# Designing a minibinder for a Mailhella universal stress protein

Target, universal stress protein from Mailhella: MSSFSTIACCIDLTENNEDIVSYCREMAELTGAKIILVHVLPPVGSFSNYGSGYDKLKKVAEDSRSETEKHVREFAAKYFSDLPCSPLVLTGRIDEAINELVDKKCADLVIMGSLNTHGLFNFSGKTSARLINRSRVPVMIIPNDLSLECSPEEDF

Starting binder: MKISILLPPPLKKEGFRIKAIFFFKGNRIVIYSNDGKNRYLLAFETKKGERFYVERRTKKAILKKLFEIVEFLKKLN

Folding the sequences together gives this model.
């Protein structure tokens, strides 16, 4: 009996998504689940280094969102055209956006990559801990740092 | 909450790399691969700290085992 009907797959639109795609496809094929392919853009406040007024910052964020939506659609067409897959772009803190997605889209599995670009494997940050500890559905993390060989004493 | 990832000592020297970490209901499951040798290892650490290991030759086979464990965990309250 399949226990997953909707997989939320959160990607960062980098070249390191090969493992995420591979595991997401295999899980979907094993369970018959549909895929929601998600990218989460940071809140507008993350662009504070611009030093410009709100209108300029808002325009940059809107342009970035539109371009990101195009990239997520292209990603879905490239890697998931043969599976039920819906592209989606969200804005906000990743833990809050994912929790909302789970609730509103009835996702019953979350697949995602590393939450930072510096190759840190530990999830000791407040955001990662909140996502993992508060999620009412399983969470599968696909590390994008291959230097994390068998290091079994790592804390999360 | 602290989560430890442990391999038995003999397997630490065989070149396994972490490929996926799965979290559900306080349980942790780590999937390792030995690239190029078609070996996949699943390490399951229960909420109580009990550990066991399974090896398979393909990603599909190891994920089927993961699915079995998840179904078991769903039935636990």
């Amino acid at each position: 009996m399949s226990s997953f009907s909707t997989i939320a797959c959160c990607i960062d639109l980098t070249e390191n998504n090969e493992d995420i795609v591979s595991y997401c496809r295999e899980m979907a094929e094993l369970t018959g689940a549909k895929i929601i392919l998600v990218h989460v853009l940071p809140p507008v406040g993350s662009f504070s280094n611009y030093g410009s007024g709100y209108d300029k910052l808002k325009k940059v964020a809107e342009d970035s969102r539109s371009e990101t939506e195009k990239h997520v659609r292209e990603f879905a067409a490239k890697y998931f055209s043969d599976l039920p897959c819906s592209p989606l772009v969200l804005t906000g803190r990743i833990d809050e956006a994912i929790n909302e997605l789970v609730d509103k889209k009835c996702a019953d599995l979350v697949i995602m990559g590393s939450l930072n670009t510096h190759g840190l494997f530990n999830f000791s940050g407040k955001t990662s801990a909140r996502l993992i500890n508060r999620s009412r559905v399983p969470v599968m993390i696909i590390p994008n740092d291959l230097s994390l060989e068998c290091s079994p004493e790592e804390d999360f | 909450m602290k989560i430890s990832i442990l391999l038995p000592p003999p397997l630490k020297k065989e070149g396994f790399r972490i490929k996926a970490i799965f979290f559900f209901k306080g349980n942790r499951i780590v999937i390792y691969s030995n690239d190029g040798k078609n070996r996949y290892l699943l390490a399951f650490e229960t909420k109580k700290g009990e550990r066991f290991y399974v090896e398979r030759r393909t990603k599909k086979a190891i994920l089927k085992k993961l699915f079995e464990i998840v179904e078991f965990l769903k039935k636990l309250n």

All structures here are computed, so every effect on binding is a prediction rather than a measurement.

## The opening loop and its neighbours

What happens when the binder takes I3->M, L6->F and F67->Y? In its opening loop, I3 grazes target E154 and L6 has no lasting contact, while helix residue F67 rests against target F4 and T31.

Prediction: The mutant is neutral for binding. M3 reaches target F123 and F6 brushes S151, but Y67 keeps only T31, so gains and losses may cancel. The parent sequence stays, as it does whenever a mutant fails to improve on it.

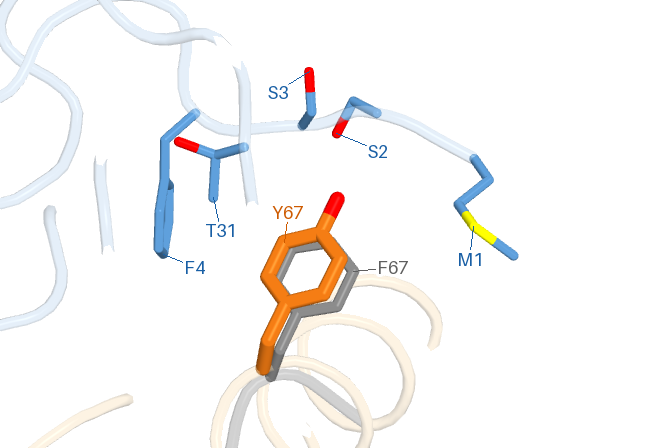
F67->Y near target F4 and T31, with the old side chain gray, the new one orange and target residues blue. These views use one predicted model apiece and draw its polar contacts as dashes; a bond that most other predictions lack is treated as absent in the text.

What about L6->F with F24->V? The binder's F24, on its first strand, lies against target V137 and P138.

Prediction: The modelled interface is about as good. F6 finds no partner, and the smaller V24 keeps P138, suggesting that the V137 contact is dispensable.

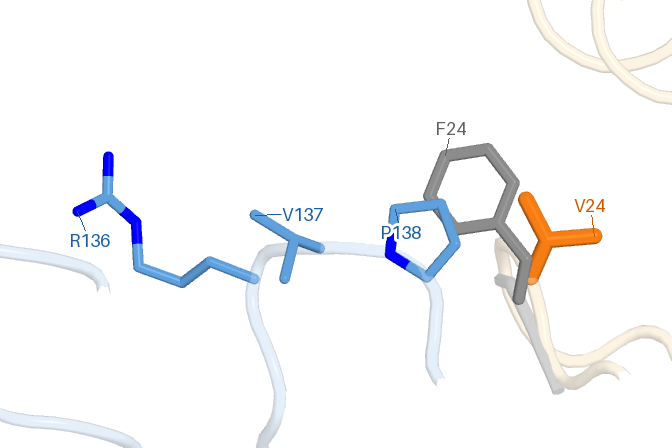
F24->V beside target R136, V137 and P138.

How do K19->Y and Y32->M fare? First-strand K19 leans on target Y23, while second-strand Y32 holds no contact.

Prediction: Binding is expected to stay level. Y19 hydrogen-bonds to target Y23 and E26, and M32 meets target F156. However, the binder repositions and its K59 loses target S22 and Y23, perhaps offsetting those gains.

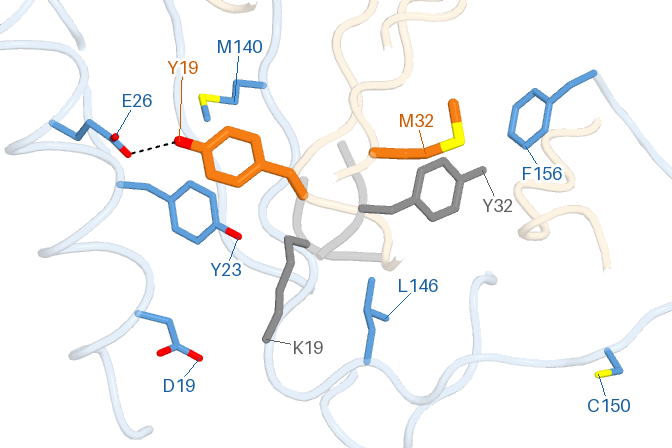
K19->Y and Y32->M with target Y23, E26 and F156.

Do K12->E and Y40->F matter? Loop residue K12 does not engage the target, and third-strand Y40 only skims target Y23.

Prediction: Both together are harmless. E12 grazes target P152 and F40 still skims Y23, so the reversed charge and lost hydroxyl probably lie too far out to count.

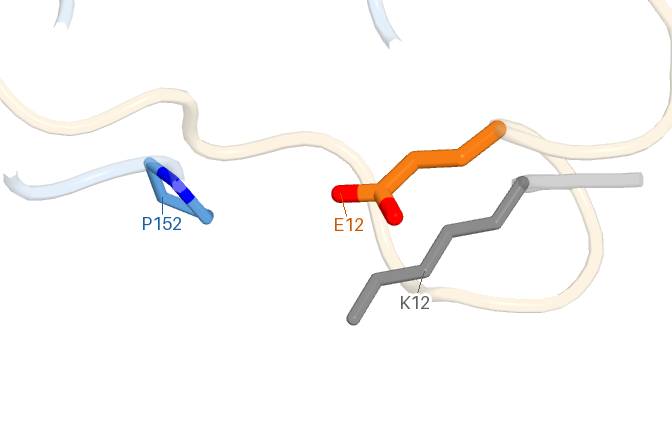
K12->E near target P152.

What follows from S4->L and R17->K? Loop residue S4 brushes target E154 and D155. First-strand R17 hydrogen-bonds to the backbone of target L146 and forms a salt bridge with E149.

Prediction: Predicted affinity hardly moves. L4 grazes target F121 and E153, and K17 loses both polar links. These may be worth little because water competes for such groups.

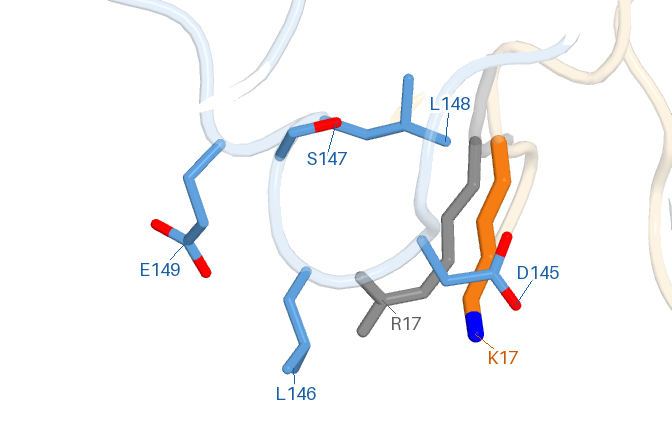
R17->K beside target L146 and E149.

## The helix and adjoining strands

What do F23->Y, K59->Q and V70->I do? The binder's F23 pairs its backbone with target V139 and contacts I132 and I141. On the helix, K59 hydrogen-bonds to target S22 and lies along Y23, while V70 meets target F4.

Prediction: The modelled interface deteriorates. All three new residues keep the old partners, so the contacts do not explain the decline.

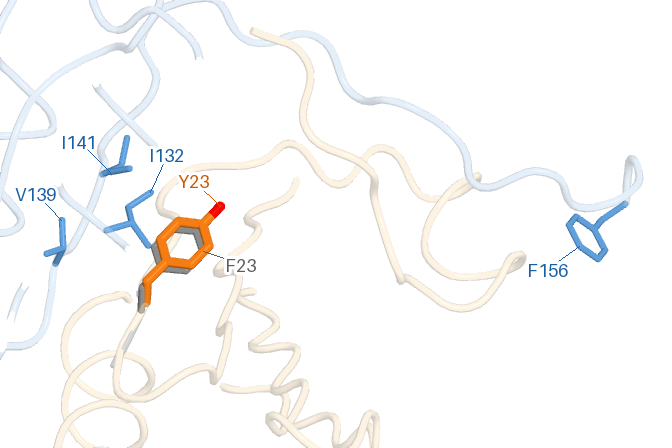
F23->Y with target I132, V139 and I141.

How does the binder respond to I31->Q and E71->L? Second-strand I31 just reaches target Y23, and helix residue E71 hydrogen-bonds to target S3.

Prediction: The effect on binding is neutral. Q31 gains a hydrogen bond to target Y23 while L71 cannot make one to S3, plausibly an even trade.

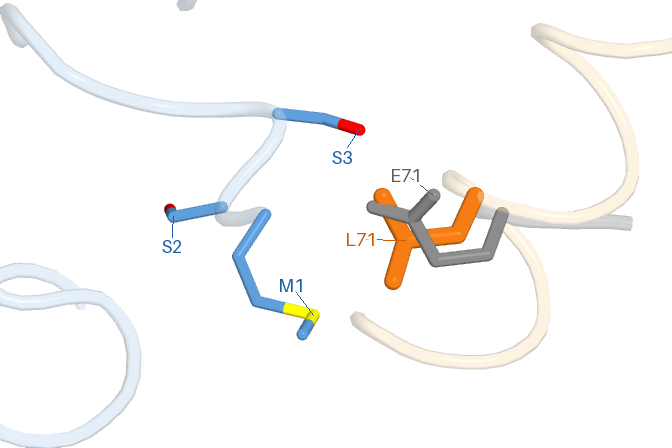
E71->L near target M1, S2 and S3.

And F16->E with I18->V? Loop residue F16 has no regular partner, and first-strand I18 lightly touches target P143 and L148.

Prediction: Modelled binding is essentially unchanged. E16 stays free and V18 still grazes P143, so there was probably little to lose.

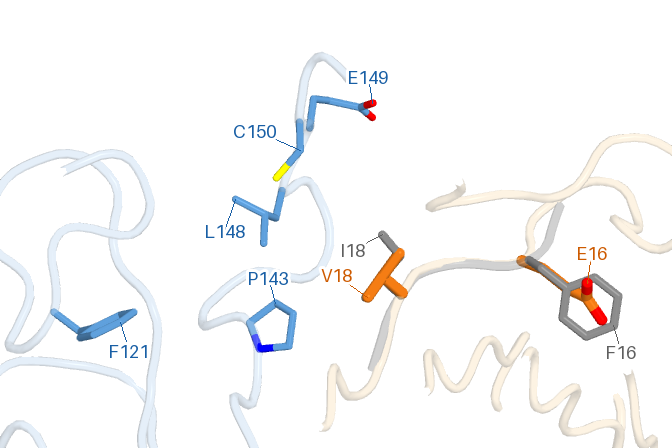
I18->V and F16->E near target P143 and L148.

Now take F24->L, L63->D and F67->L: what results? F24 covers target V137 and P138. Helix residue L63 sits against target Y23, E26 and M27, and F67 against target F4 and T31.

Prediction: The replacements are jointly harmless. L24 keeps P138, and L67 adds target L30 to its partners. D63 retains the leucine's contacts and hydrogen-bonds to target Y23, which may compensate for placing its negative charge near E26.

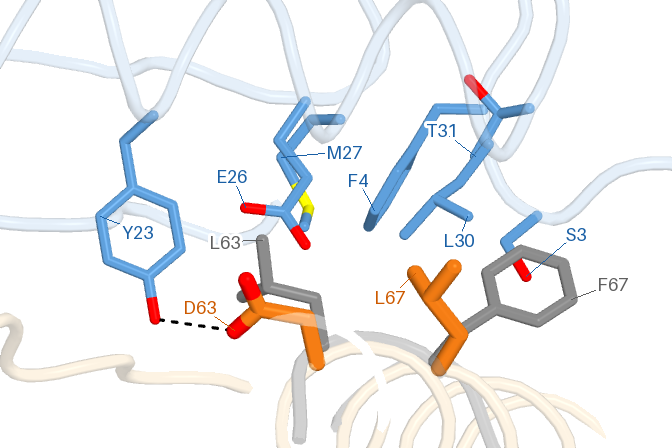
L63->D and F67->L against target F4, Y23, E26, M27, L30 and T31.

Where do F22->G, R28->F and I31->M lead? First-strand F22 lies on target P138 and M140. On the second strand, R28 is unengaged and I31 skims target Y23.

Prediction: Predicted affinity is lower. F28 brushes target F123 and M31 settles against target Y23, but G22 scarcely reaches target V139 and M140. Glycine removes hydrophobic cover and makes strands more flexible, so it is the likeliest cause, though it is not tested alone.

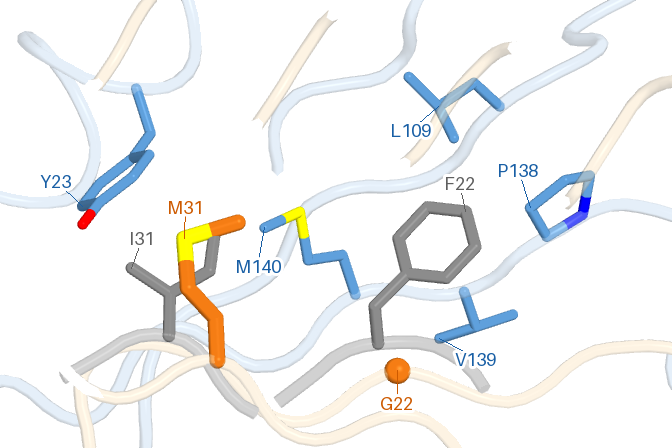
F22->G and I31->M with target Y23, P138, V139 and M140.

## The opening loop and the target's tail

What comes of I5->W and L7->W in the binder's loop? I5 rests on target F156, and L7 has no stable partner.

Prediction: Binding is predicted to be neither stronger nor weaker. W5 loses F156 and W7 only grazes it, suggesting that neither large ring finds a pocket.

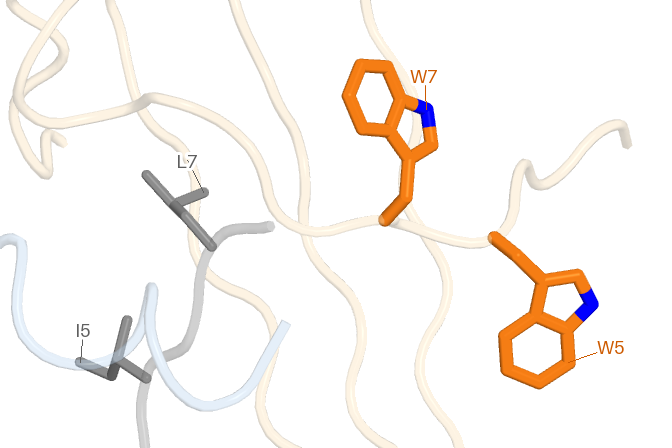
I5->W and L7->W, with the old binder laid onto the new pose and no target residue near enough to draw.

What if I5->S comes with R28->I? Again I5 starts against target F156, with R28 unengaged.

Prediction: This mutant is also neutral. S5 brushes target C150 and S151, and I28 stays free. The hydrophobic contact at binder position 5 appears expendable.

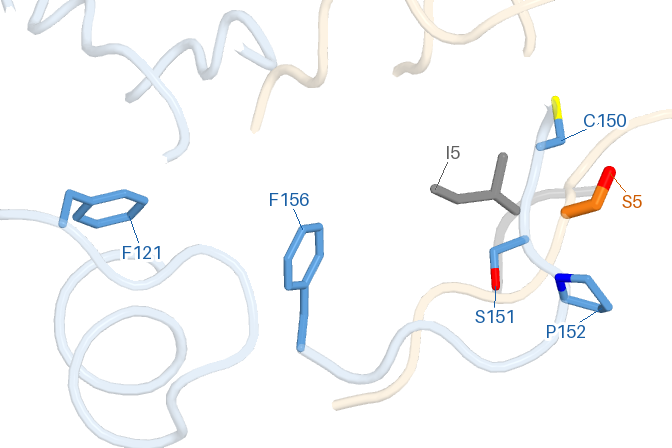
I5->S near target C150, S151 and F156.

Do K2->V and L6->Y make a difference? Neither loop residue holds on to the target.

Prediction: The modelled interface fares much the same. V2 just reaches target S124 and Y6 finds nothing, consistent with a loop that contributes little.

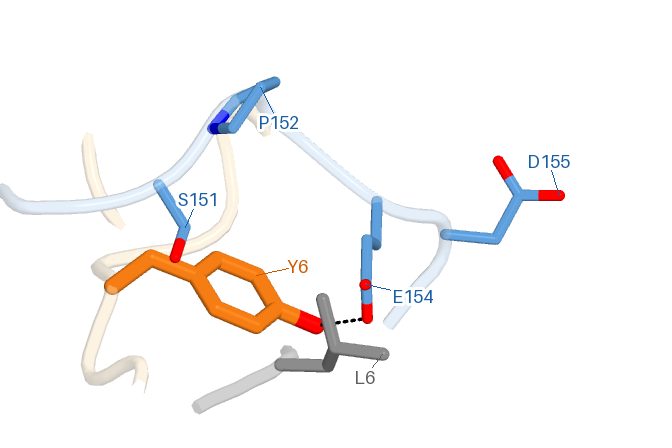
L6->Y near target S151, P152 and E154, with the old binder laid onto the new pose.

## The paired strand and the helix face

What is the effect of F23->Y, I29->V and K60->R? F23 contacts target I132, V139 and I141, and second-strand I29 has no target partner. Helix residue K60 lies across target E26 and L30.

Prediction: The mutant is predicted to strengthen binding and becomes the parent sequence. The binder's Y23 keeps the same partners, V29 remains free, and R60 adds a salt bridge to target E26. Arginine's broad charged group suits a carboxylate, making this a plausible source of the gain, although no mutant isolates it.

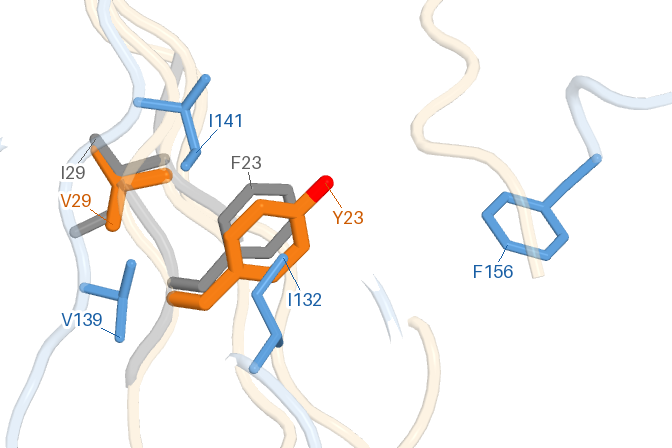
F23->Y and I29->V with target I132, V139 and I141.

How does this parent take I21->V, K59->Q and V70->I? First-strand I21 pairs its backbone with target I141. K59 engages target S22, Y23 and E26, and V70 contacts target F4.

Prediction: The combination is deleterious. V21 and I70 keep their partners, while Q59 loses E26, possibly for lack of a positive charge. K59->Q and V70->I have now appeared together in two weaker predictions, so suspicion falls on them without separating them.

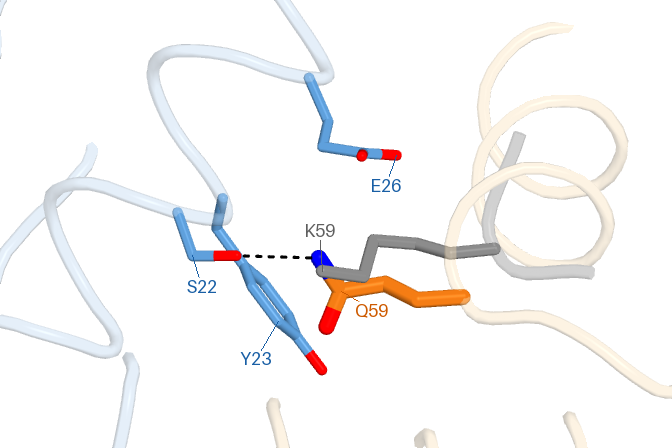
K59->Q beside target S22, Y23 and E26.

What about F24->V, R60->M and L63->A? F24 meets target V137 and P138, R60 bridges to target E26 and touches L30, and L63 sits among target Y23, E26, M27 and L30.

Prediction: Predicted affinity is far lower. V24 keeps P138, M60 keeps only L30, and A63 hardly reaches even L30. Binder K59 also loses target S22 and Y23. Since F24->V was tolerated earlier, the likely cause is losing the salt bridge and the bulk at position 63 together.

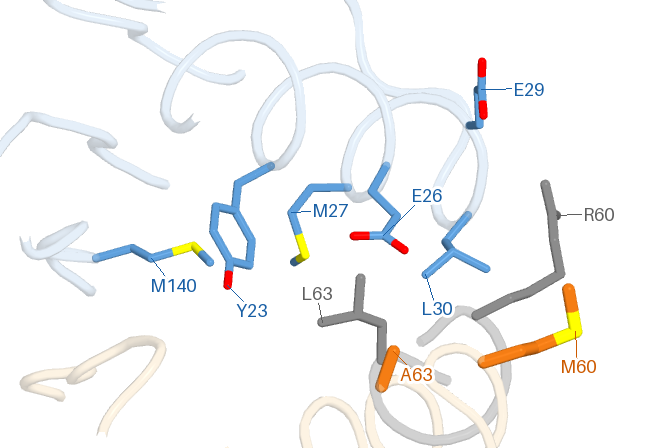
L63->A and R60->M facing target Y23, E26, M27 and L30.

## The first strand beside target P138

What do I3->V and F24->M bring? In this parent, I3 has no lasting contact, and F24 still lies on target V137 and P138.

Prediction: The modelled interface improves, and this mutant becomes the parent sequence. V3 is free and M24 touches only P138, but the binder settles differently and its Y53 gains target F156. That adjustment may help, though the local contacts do not explain the gain.

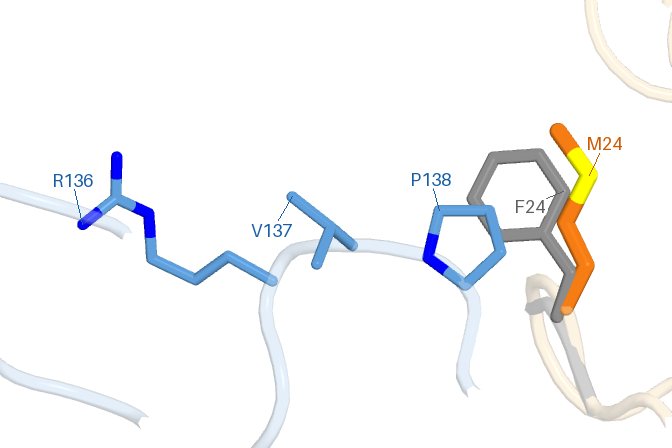
F24->M beside target R136, V137 and P138.

What happens with P9->L, I21->V and F22->V? Loop residue P9 touches target F156, I21 pairs with target I141, and F22 spans target F4, P138 and M140.

Prediction: The replacements are harmless overall. L9 loses F156, but V21 preserves the pairing, which needs only backbone atoms, and V22 holds M140. Unlike glycine, valine may supply enough hydrophobic cover.

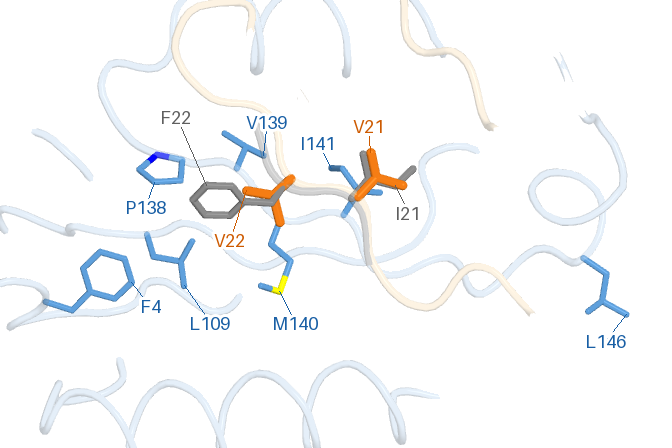
F22->V and I21->V with target F4, P138, M140 and I141.

How do F22->L, M24->W and K64->R fare? F22 spans target F4, P138 and M140, M24 rests on P138, and helix residue K64 contacts target L30.

Prediction: Predicted affinity stays about level. W24 hydrogen-bonds to the backbone of target R136 and covers V137 and P138. Meanwhile L22 keeps only P138, R64 just grazes L30, and binder R51 and Y53 release target F156, so the changes may balance.

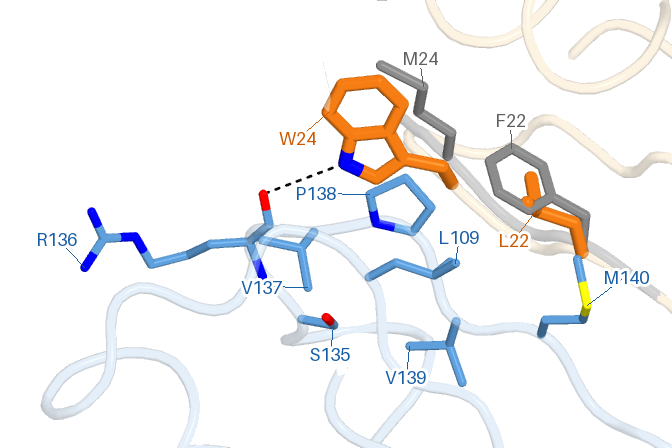
F22->L and M24->W with target R136, V137, P138 and M140.

## What this target wants

The best design carries I3->V, F23->Y, F24->M, I29->V and K60->R. Its interface is confidently modelled, and it is predicted to bind better than the starting binder.

Final binder: MKVSILLPPPLKKEGFRIKAIFYMKGNRVVIYSNDGKNRYLLAFETKKGERFYVERRTKRAILKKLFEIVEFLKKLN

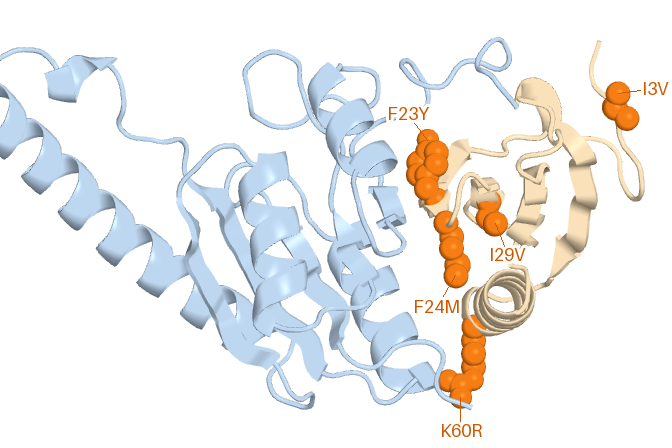
The final complex, with the target pale blue, the binder pale orange and side chains that differ from the start as orange spheres.

The predictions favor a binder strand whose positions 21 and 23 pair with the backbone of target I141 and V139. They favor a hydrophobic side chain at 22 over target P138 and M140, and an aromatic one at 23 against target I132 and I141. Position 24 accepts varied nonpolar residues beside target P138, with methionine in the best design.

On the binder's helix, they favor lysine at 59 and arginine at 60 near target E26, a side chain at 63 large enough to reach target Y23 and M27, and hydrophobic residues at 67 and 70 against target F4. The opening loop tolerates many replacements.

The changes to avoid, each seen only in combination, are glycine at 22, glutamine at 59 with isoleucine at 70, and above all the loss of charge at 60 together with the loss of bulk at 63.